A binder to this site on the KTSC domain-containing protein from Sphingosinithalassobacter had to satisfy two kinds of chemistry at once. A helix presented arginines and a glutamine, which call for charged or polar partners, while the neighbouring strands and loop offered methionines, aromatic rings and exposed backbone.

The target sequence was: MGRLKMPLSLSDIRNVTFYKRIDPQAELLCCEVEMRGRRYFFHERSQIWSRLIRQLETLPGFRRDWRALLAKARGAGRRMVAFERSA

The starting binder was this nanobody: QVQLVESGGGLAKPGGSLRLSCVATGTLISSYSSGWYRQAPGKDRELVAEIFAEGVKYYADSVKGRFTISRDDAKNAVYLQMSDLKSEDTAVYYCNIARILLGVAFGDDDDYWGQGTRVTVSS

Modelled complex:
């Protein structure tokens, strides 16, 4: 079975969560996107990171202050839900 | 093969206007984010404006209020209307279409670039 690459579709996004992960050398900003029952993972060093953020920030109700909110989060595996689609 | 053909660059005076056009063949731009980047000598390429597949528009702060991006799906084209041009707008402008692809490690893209059109703004 061949795997087909699927384009990101903003209308299908259910959740966007940011978190920090300790990479061997430094903290790494990461993003989890839930779409069509699957979760997709991205990190800030990806070549598509800036384009991803620009698209996500257009979602209705997206927390554009997510960086500041993530910086305030406490505990291991700090997470910030920037977007969640109701129903 | 996907091809992007740019046009509309040239010389303008400060305060003037230019309209850049980019016509795509080999794919339908309606499924892509379409946009314009620019690169001035000695500087990194930077995003100027982008229109997403769903039609939402994004502008760099430096051009907001002066430039307008639009897309014509029937002509398979993306446009940049440049108004109130300034000398700092001098650059080679590149048309780009891209889409983020899922199901590959850490996100990848399917993207294509034009060869660029030169815009010079001088008194």
């Amino acid at each position: 079975m061949g795997r087909l690459k699927m384009p990101l579709s903003l209308s299908d996004i259910r959740n966007v969560t940011f978190y920090k992960r300790i990479d061997p050398q430094a903290e790494l900003l990461c993003c989890e996107v839930e779409m069509r029952g699957r979760r997709y993972f991205f990190h800030e060093r990806s070549q598509i990171w800036s384009r991803l953020i620009r698209q996500l920030e257009t979602l209705p109700g997206f927390r554009r202050d997510w960086r500041a909110l993530l910086a305030k989060a406490r505990g291991a595996g700090r997470r910030m839900v920037a977007f969640e689609r109701s129903a | 093969q996907v091809q992007l053909v740019e046009s509309g660059g040239g010389l303008a005076k400060p305060g003037g206007s230019l309209r850049l056009s980019c016509v795509a063949t080999g794919t339908l731009i309606s499924s892509y984010s379409s946009g314009w980047y620019r690169q001035a000598p000695g500087k990194d390429r930077e995003l100027v404006a982008e229109i997403f597949a769903e039609g939402v528009k994004y502008y760099a702060d430096s051009v907001k209020g002066r430039f307008t991006i639009s897309r014509d799906d029937a002509k398979n084209a993306v446009y940049l209307q440049m108004s109130d041009l300034k000398s700092e707008d001098t650059a080679v402008y590149y048309c780009n279409i891209a889409r983020i692809l899922l199901g590959v490690a850490f996100g990848d893209d399917d993207d294509y670039w034009g060869q660029g059109t030169r815009v010079t703004v001088s008194s």

All structures and outcomes here were predicted by computer, and no binding was measured. Numbering runs sequentially along each chain and follows no antibody scheme.

At the start, the nanobody's CDR1 and CDR2 met the helix, while CDR3 reached from target Arg51 to the loop, pairing backbones with target Met6 and Leu8. Each step changed the nanobody and was compared with the reference, the best design up to that point.

The first step was Arg99Trp, at a CDR3 residue that rested against target Pro7. The modelled interface deteriorated sharply. No reliable binding pose emerged, so there were no contacts to explain the loss.

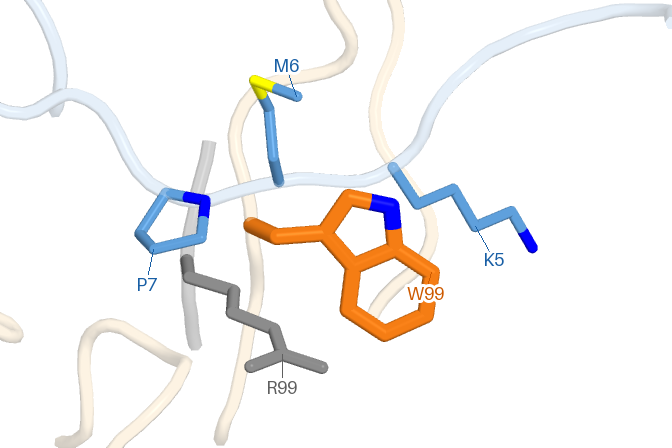
Arg99Trp is shown with the old side chain in gray, the new one in orange, and target Lys5, Met6 and Pro7 in blue. Only one of the repeated predictions is pictured each time, with dashes for its possible hydrogen bonds; the description keeps to bonds found in a majority of the models.

Next came Glu50Leu in CDR2, where the glutamate formed a salt bridge with target Arg54. This was predicted to diminish binding greatly, and the nanobody could not be placed with confidence. Leucine cannot compensate a positive charge, so the arginine was probably left without a partner it needed.

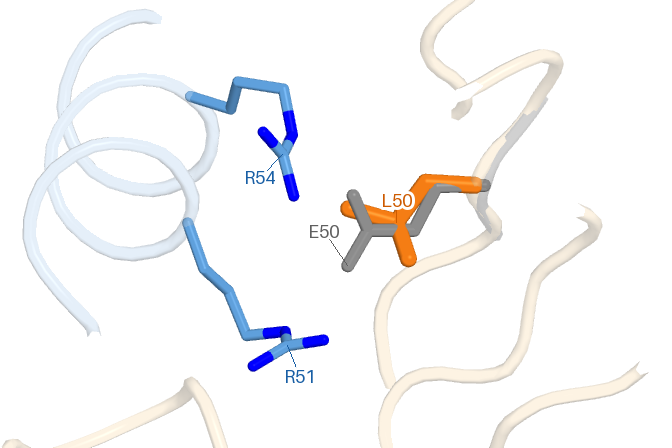
Glu50Leu is overlaid on the earlier design's pose, beside target Arg51 and Arg54.

The third step combined Ala98Tyr, Leu102Met and Asp111Glu in CDR3. Ala98 touched target Arg51, Leu102 lay among target Met6, Pro7, Leu8, Met35 and Tyr40, and Asp111 had no consistent partner. The modelled interface improved greatly, and all three changes entered the reference. Tyr98 lay against target Arg51 and hydrogen-bonded to target Gln55. Met102 kept the backbone bond to target Met6 and traded target Pro7 for Val33 and Phe42, as though its flexible chain reached deeper into the hydrophobic pocket. Glu111, one methylene longer than aspartate, formed a salt bridge with target Arg51. This step alone could not apportion the credit.

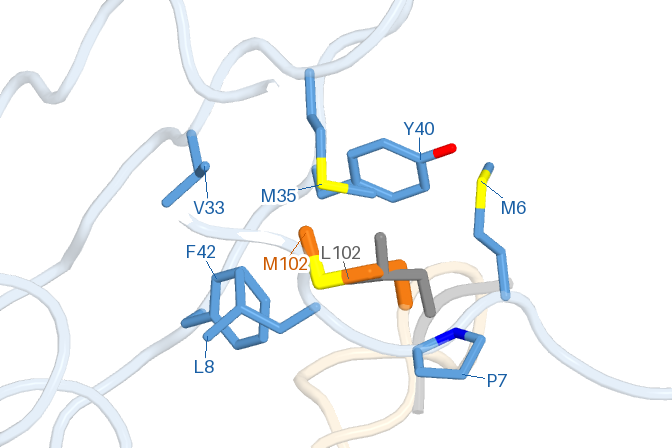
Leu102Met is shown among target Met6, Pro7, Leu8, Val33, Met35, Tyr40 and Phe42.

Tyr98His was then paired with Arg99Trp. The tyrosine engaged target Arg51 and Gln55, and the arginine lay on target Pro7. Together the changes were predicted to diminish binding. Trp99 still met the proline and His98 still met target Arg51, but the bond to target Gln55 was gone, perhaps because histidine is shorter. Either change could have been responsible.

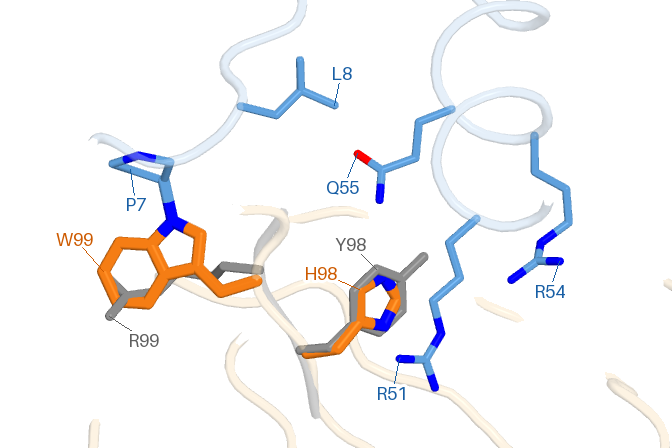
Tyr98His and Arg99Trp appear with target Pro7, Leu8, Arg51, Arg54 and Gln55.

Tyr98Ala, made alone, removed the ring that spanned target Arg51 and Gln55. The modelled interface deteriorated. Alanine retained contact with the arginine but could offer the glutamine no hydrogen bond. This isolated a contribution from the tyrosine, plausibly through its broad ring, its hydroxyl or both.

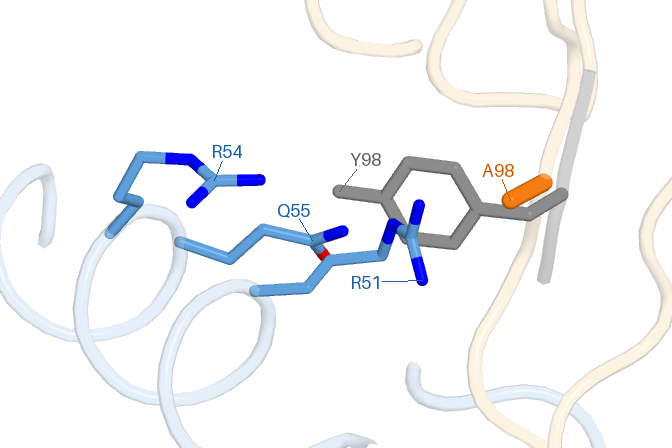
Tyr98Ala is shown beside target Arg51, Arg54 and Gln55.

Tyr98Glu put an acid in the same spot, where the tyrosine touched target Arg51 and Gln55. The change was predicted to diminish binding severely, and it yielded no trustworthy pose. The nanobody's Asp109 and Glu111 already paired with that arginine, so another carboxylate may have crowded like charges together while sacrificing the aromatic surface.

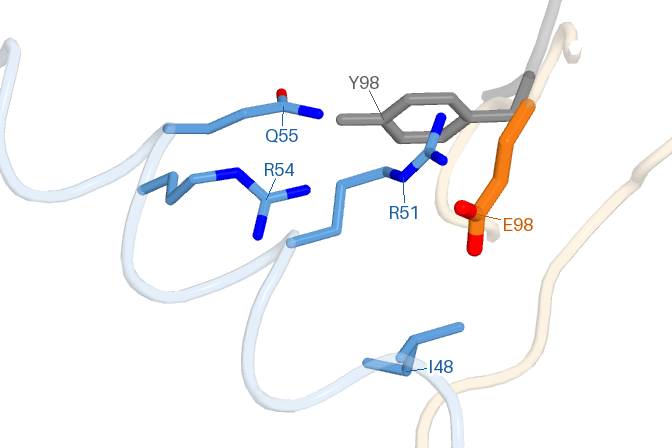
Tyr98Glu is drawn with target Ile48, Arg51, Arg54 and Gln55.

The following step joined Tyr98Glu to Met102Arg, replacing both the ring on target Arg51 and the methionine in the pocket around target Met35 and Phe42. The modelled interface deteriorated badly, leaving the pose uncertain. Burying a charge among hydrophobic groups is usually costly, but Tyr98Glu had done similar damage alone, so the effect of Arg102 could not be read.

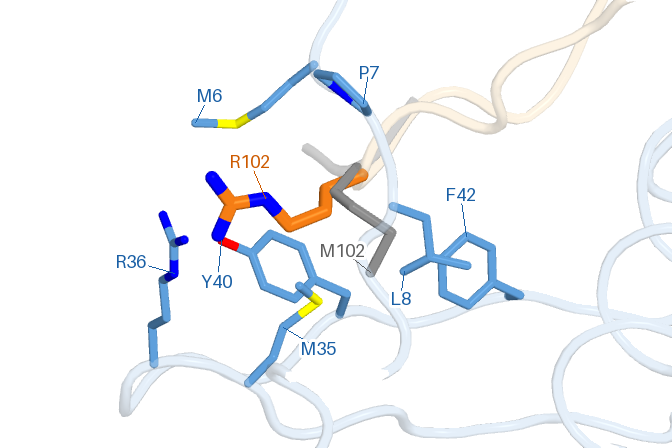
Met102Arg appears among target Met6, Pro7, Leu8, Met35, Arg36, Tyr40 and Phe42.

Tyr58Phe, Tyr98Lys and Gly103Tyr came together. Tyr58 in CDR2 leaned on target Arg54, Tyr98 met target Arg51 and Gln55, and Gly103 only grazed target Lys5 and Tyr40. The combination was predicted to diminish binding greatly, with no dependable placement of the nanobody. Lysine may have repelled the nearby arginines, or the loop may have lacked room for a ring in place of glycine, but neither idea was tested separately.

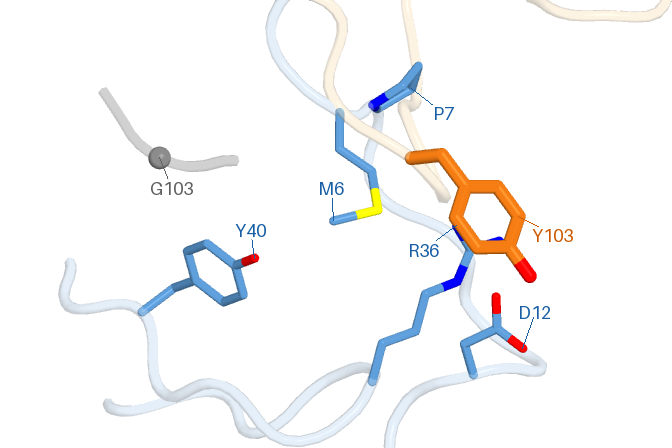
Gly103Tyr is superimposed on the earlier design's pose, with target Met6, Pro7, Asp12, Arg36 and Tyr40.

Tyr98Gln was tried with Phe106Asn. The tyrosine contacted target Arg51 and Gln55, while Phe106, further along CDR3, lay against target His43 and bonded through its backbone to target Ser46. The modelled interface deteriorated markedly. Asn106 added hydrogen bonds to target Phe41 and His43, but Gln98 made none to target Gln55, and the nanobody's Asn96 lost its bond to target Arg51. New hydrogen bonds must repay the cost of displacing water, and these apparently did not offset the losses.

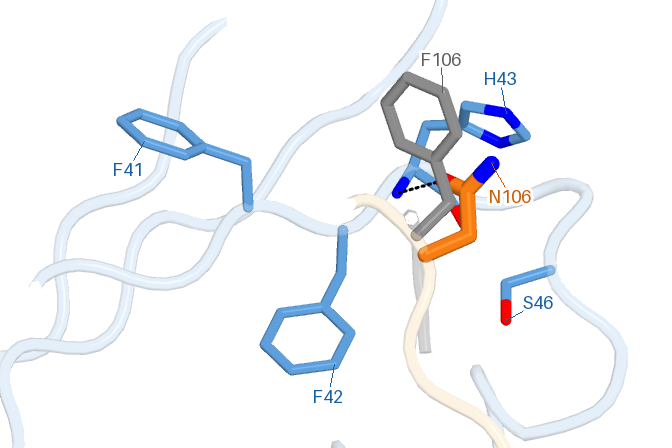
Phe106Asn is shown with target Phe41, Phe42, His43 and Ser46.

Tyr98Ala and Met102Leu restored two starting residues, replacing the ring at target Arg51 and Gln55 and the methionine that reached target Val33. This was predicted to diminish binding greatly. Ala98 lacked the glutamine bond, and Leu102 occupied much of the pocket but missed target Val33. Since the loss exceeded that from Tyr98Ala alone, unbranched methionine seemed to fit the pocket better than leucine.

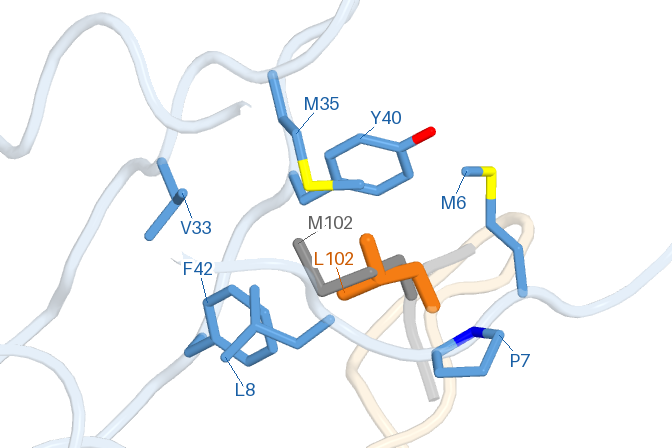
Met102Leu is drawn among target Met6, Pro7, Leu8, Val33, Met35, Tyr40 and Phe42.

In CDR1, Ser33Asn changed a residue that hydrogen-bonded to target Gln55. The modelled interface improved, and this design became the reference. Asn33 bonded to the same glutamine, while Tyr98 gave up its own bond to it. The longer amide may have offered better geometry, though the contacts alone did not explain the gain. The tyrosine's hydrogen bond was evidently dispensable in this setting.

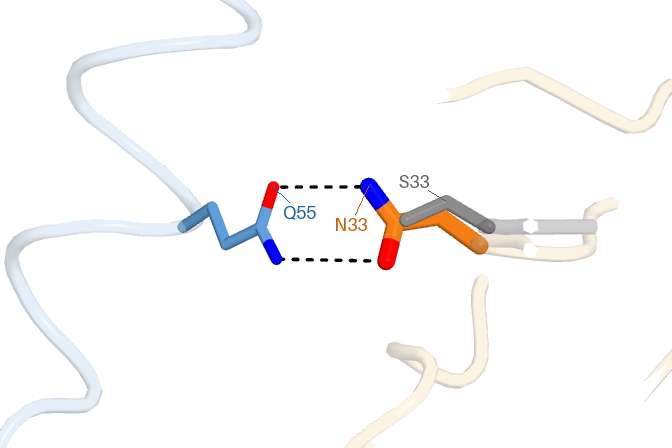
Ser33Asn is shown next to target Gln55.

The next step made Tyr98His and Ile100Val. Tyr98 now simply rested on target Arg51, and Ile100 sat against target Leu8, Ile48 and Leu52. A large deterioration of the modelled interface followed. His98 stayed on the arginine, and Val100 kept its backbone bond to target Leu8 but no longer reached target Leu52. The nanobody's Val104 also left target Lys5, and its Phe106 lost the bond to target Ser46, suggesting that the two smaller side chains seated CDR3 less well.

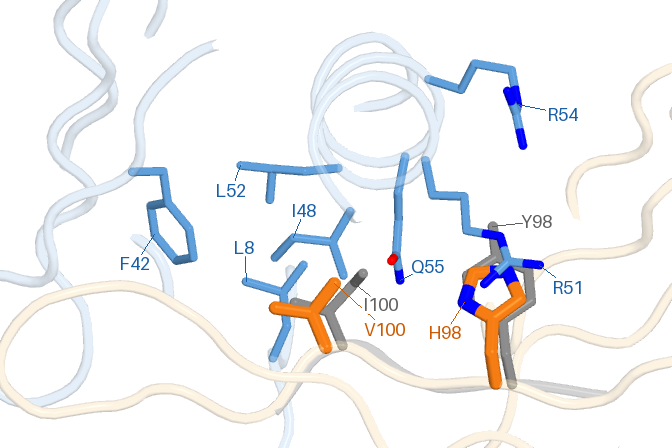
Ile100Val and Tyr98His appear with target Leu8, Phe42, Ile48, Arg51, Leu52, Arg54 and Gln55.

Leu101Met altered a CDR3 residue lying across target Lys5 and Pro7. Predicted binding was essentially unchanged, and the reference kept its leucine. Methionine held both contacts and added target Met6, so this position appeared to accept either hydrophobic chain without rewarding the extra reach.

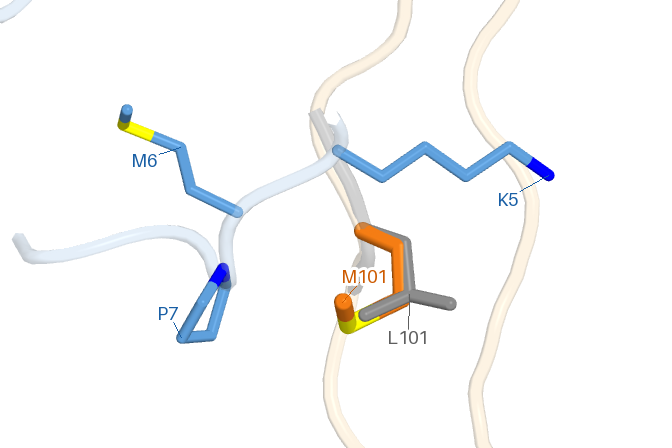
Leu101Met is shown alongside target Lys5, Met6 and Pro7.

Met102Tyr and Phe106Ile followed. The methionine filled the hydrophobic pocket, and the phenylalanine met target Phe42, His43 and Ser46. The pair was predicted to diminish binding. Tyr102 gained target Pro7 and a hydrogen bond to target Arg36 but lost target Val33 and Phe42, perhaps because a rigid ring could not follow the methionine's path. Ile106 lay on target Tyr40 and Phe42, leaving the histidine and serine, and Val104 again left target Lys5. The cost could have come from either change.

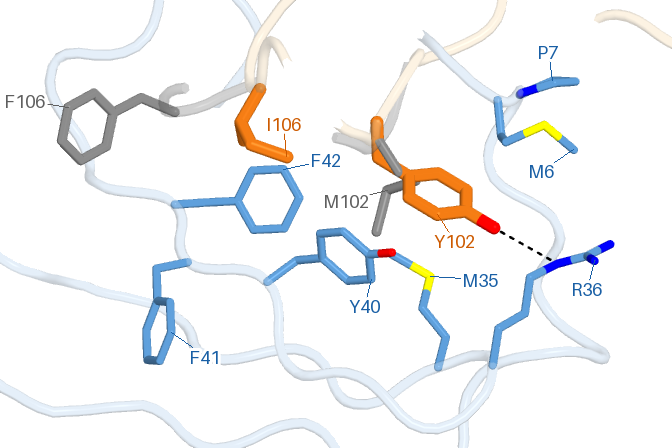
Met102Tyr and Phe106Ile are drawn with target Met6, Pro7, Met35, Arg36, Tyr40, Phe41 and Phe42.

Val56Leu, at a CDR2 residue touching target Thr58, was combined with Met102Leu in the pocket lined by target Val33 and Met35. Here the modelled interface deteriorated. Leu56 kept the threonine contact and found no other, while Leu102 once more fell short of target Val33. That agreed with a preference for methionine, although the added bulk at binder position 56 could also have mattered.

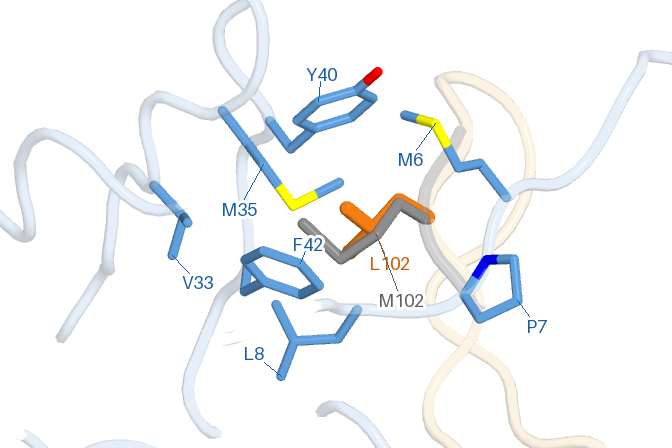
Met102Leu appears with target Met6, Pro7, Leu8, Val33, Met35, Tyr40 and Phe42.

Tyr98Phe and Asp108Thr removed the hydroxyl from the ring on target Arg51 and the charge from a CDR3 residue that just brushed target Ile48. They were predicted to diminish binding. Both new residues kept those contacts, though the nanobody's Phe106 came away from target His43. The hydroxyl might still have helped, or a negative charge might have suited this basic surface; the contacts did not settle it.

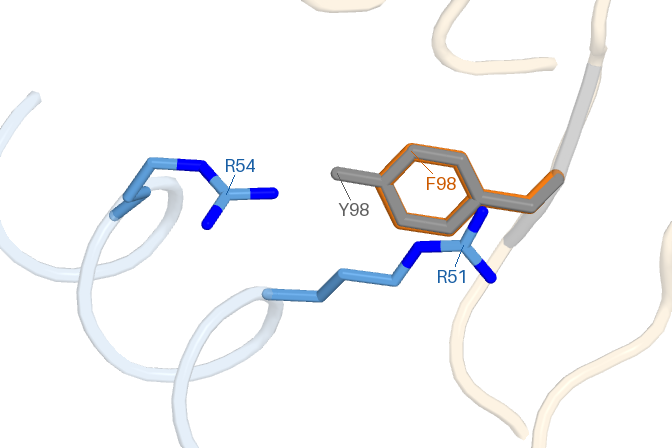
Tyr98Phe is shown beside target Arg51 and Arg54.

Val104Gly and Asp109Glu were then made in CDR3. Val104 lay on target Lys5, while Asp109 touched target Ile48 and formed a salt bridge with target Arg51. The pair was predicted to boost binding, and both changes were kept. Gly104 only skimmed the lysine, and Glu109 preserved both of the aspartate's interactions. The longer acid may have reached the arginine more comfortably, or glycine may have let the loop relax, but neither change was isolated.

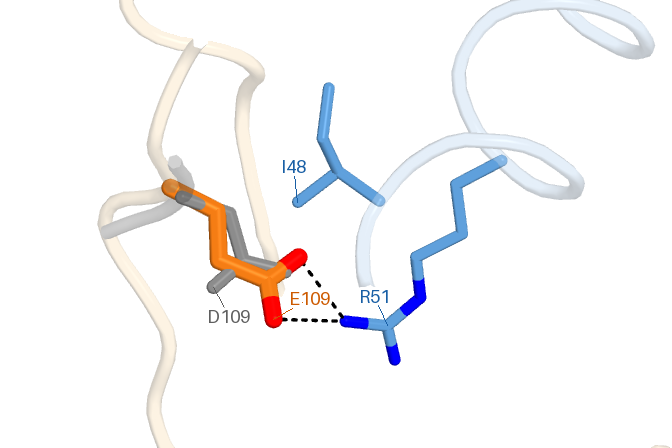
Asp109Glu is drawn with target Ile48 and Arg51.

That design was the best overall, with a confidently modelled interface that was greatly improved over the start. It carried Ser33Asn, Ala98Tyr, Leu102Met, Val104Gly, Asp109Glu and Asp111Glu.

Its sequence was: QVQLVESGGGLAKPGGSLRLSCVATGTLISSYNSGWYRQAPGKDRELVAEIFAEGVKYYADSVKGRFTISRDDAKNAVYLQMSDLKSEDTAVYYCNIYRILMGGAFGDEDEYWGQGTRVTVSS

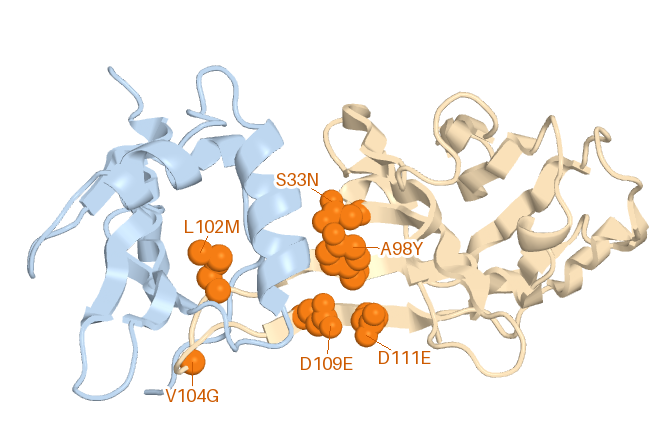
The whole final complex is shown with the target in pale blue, the binder in pale orange, and side chains that differ from the start as orange spheres.

Taken together, the predictions favored a binder that gave the target's basic residues well-placed acidic partners: Glu50 for target Arg54, Glu109 and Glu111 for target Arg51, and, in the final model, Asp108 for target Lys5. Target Arg51 was the hub, also hydrogen-bonding with the nanobody's Tyr37 and Asn96 and lying against Tyr98, where no design with a replacement matched the tyrosine. Opposite target Gln55, asparagine was preferred to serine at binder position 33.

On the hydrophobic side, the predictions favored CDR3 backbone pairing with target Leu8 and Met6 through binder positions 100 and 102, with an isoleucine reaching target Leu52 and a methionine reaching target Val33. Binder position 101 accepted leucine or methionine, and the best designs retained Phe106 against target His43. The clearest changes to avoid were leucine in place of Glu50, tryptophan in place of Arg99, and alanine or glutamate in place of Tyr98. Designs that gained hydrogen bonds while giving up aromatic rings or pocket contacts were also predicted to bind less well.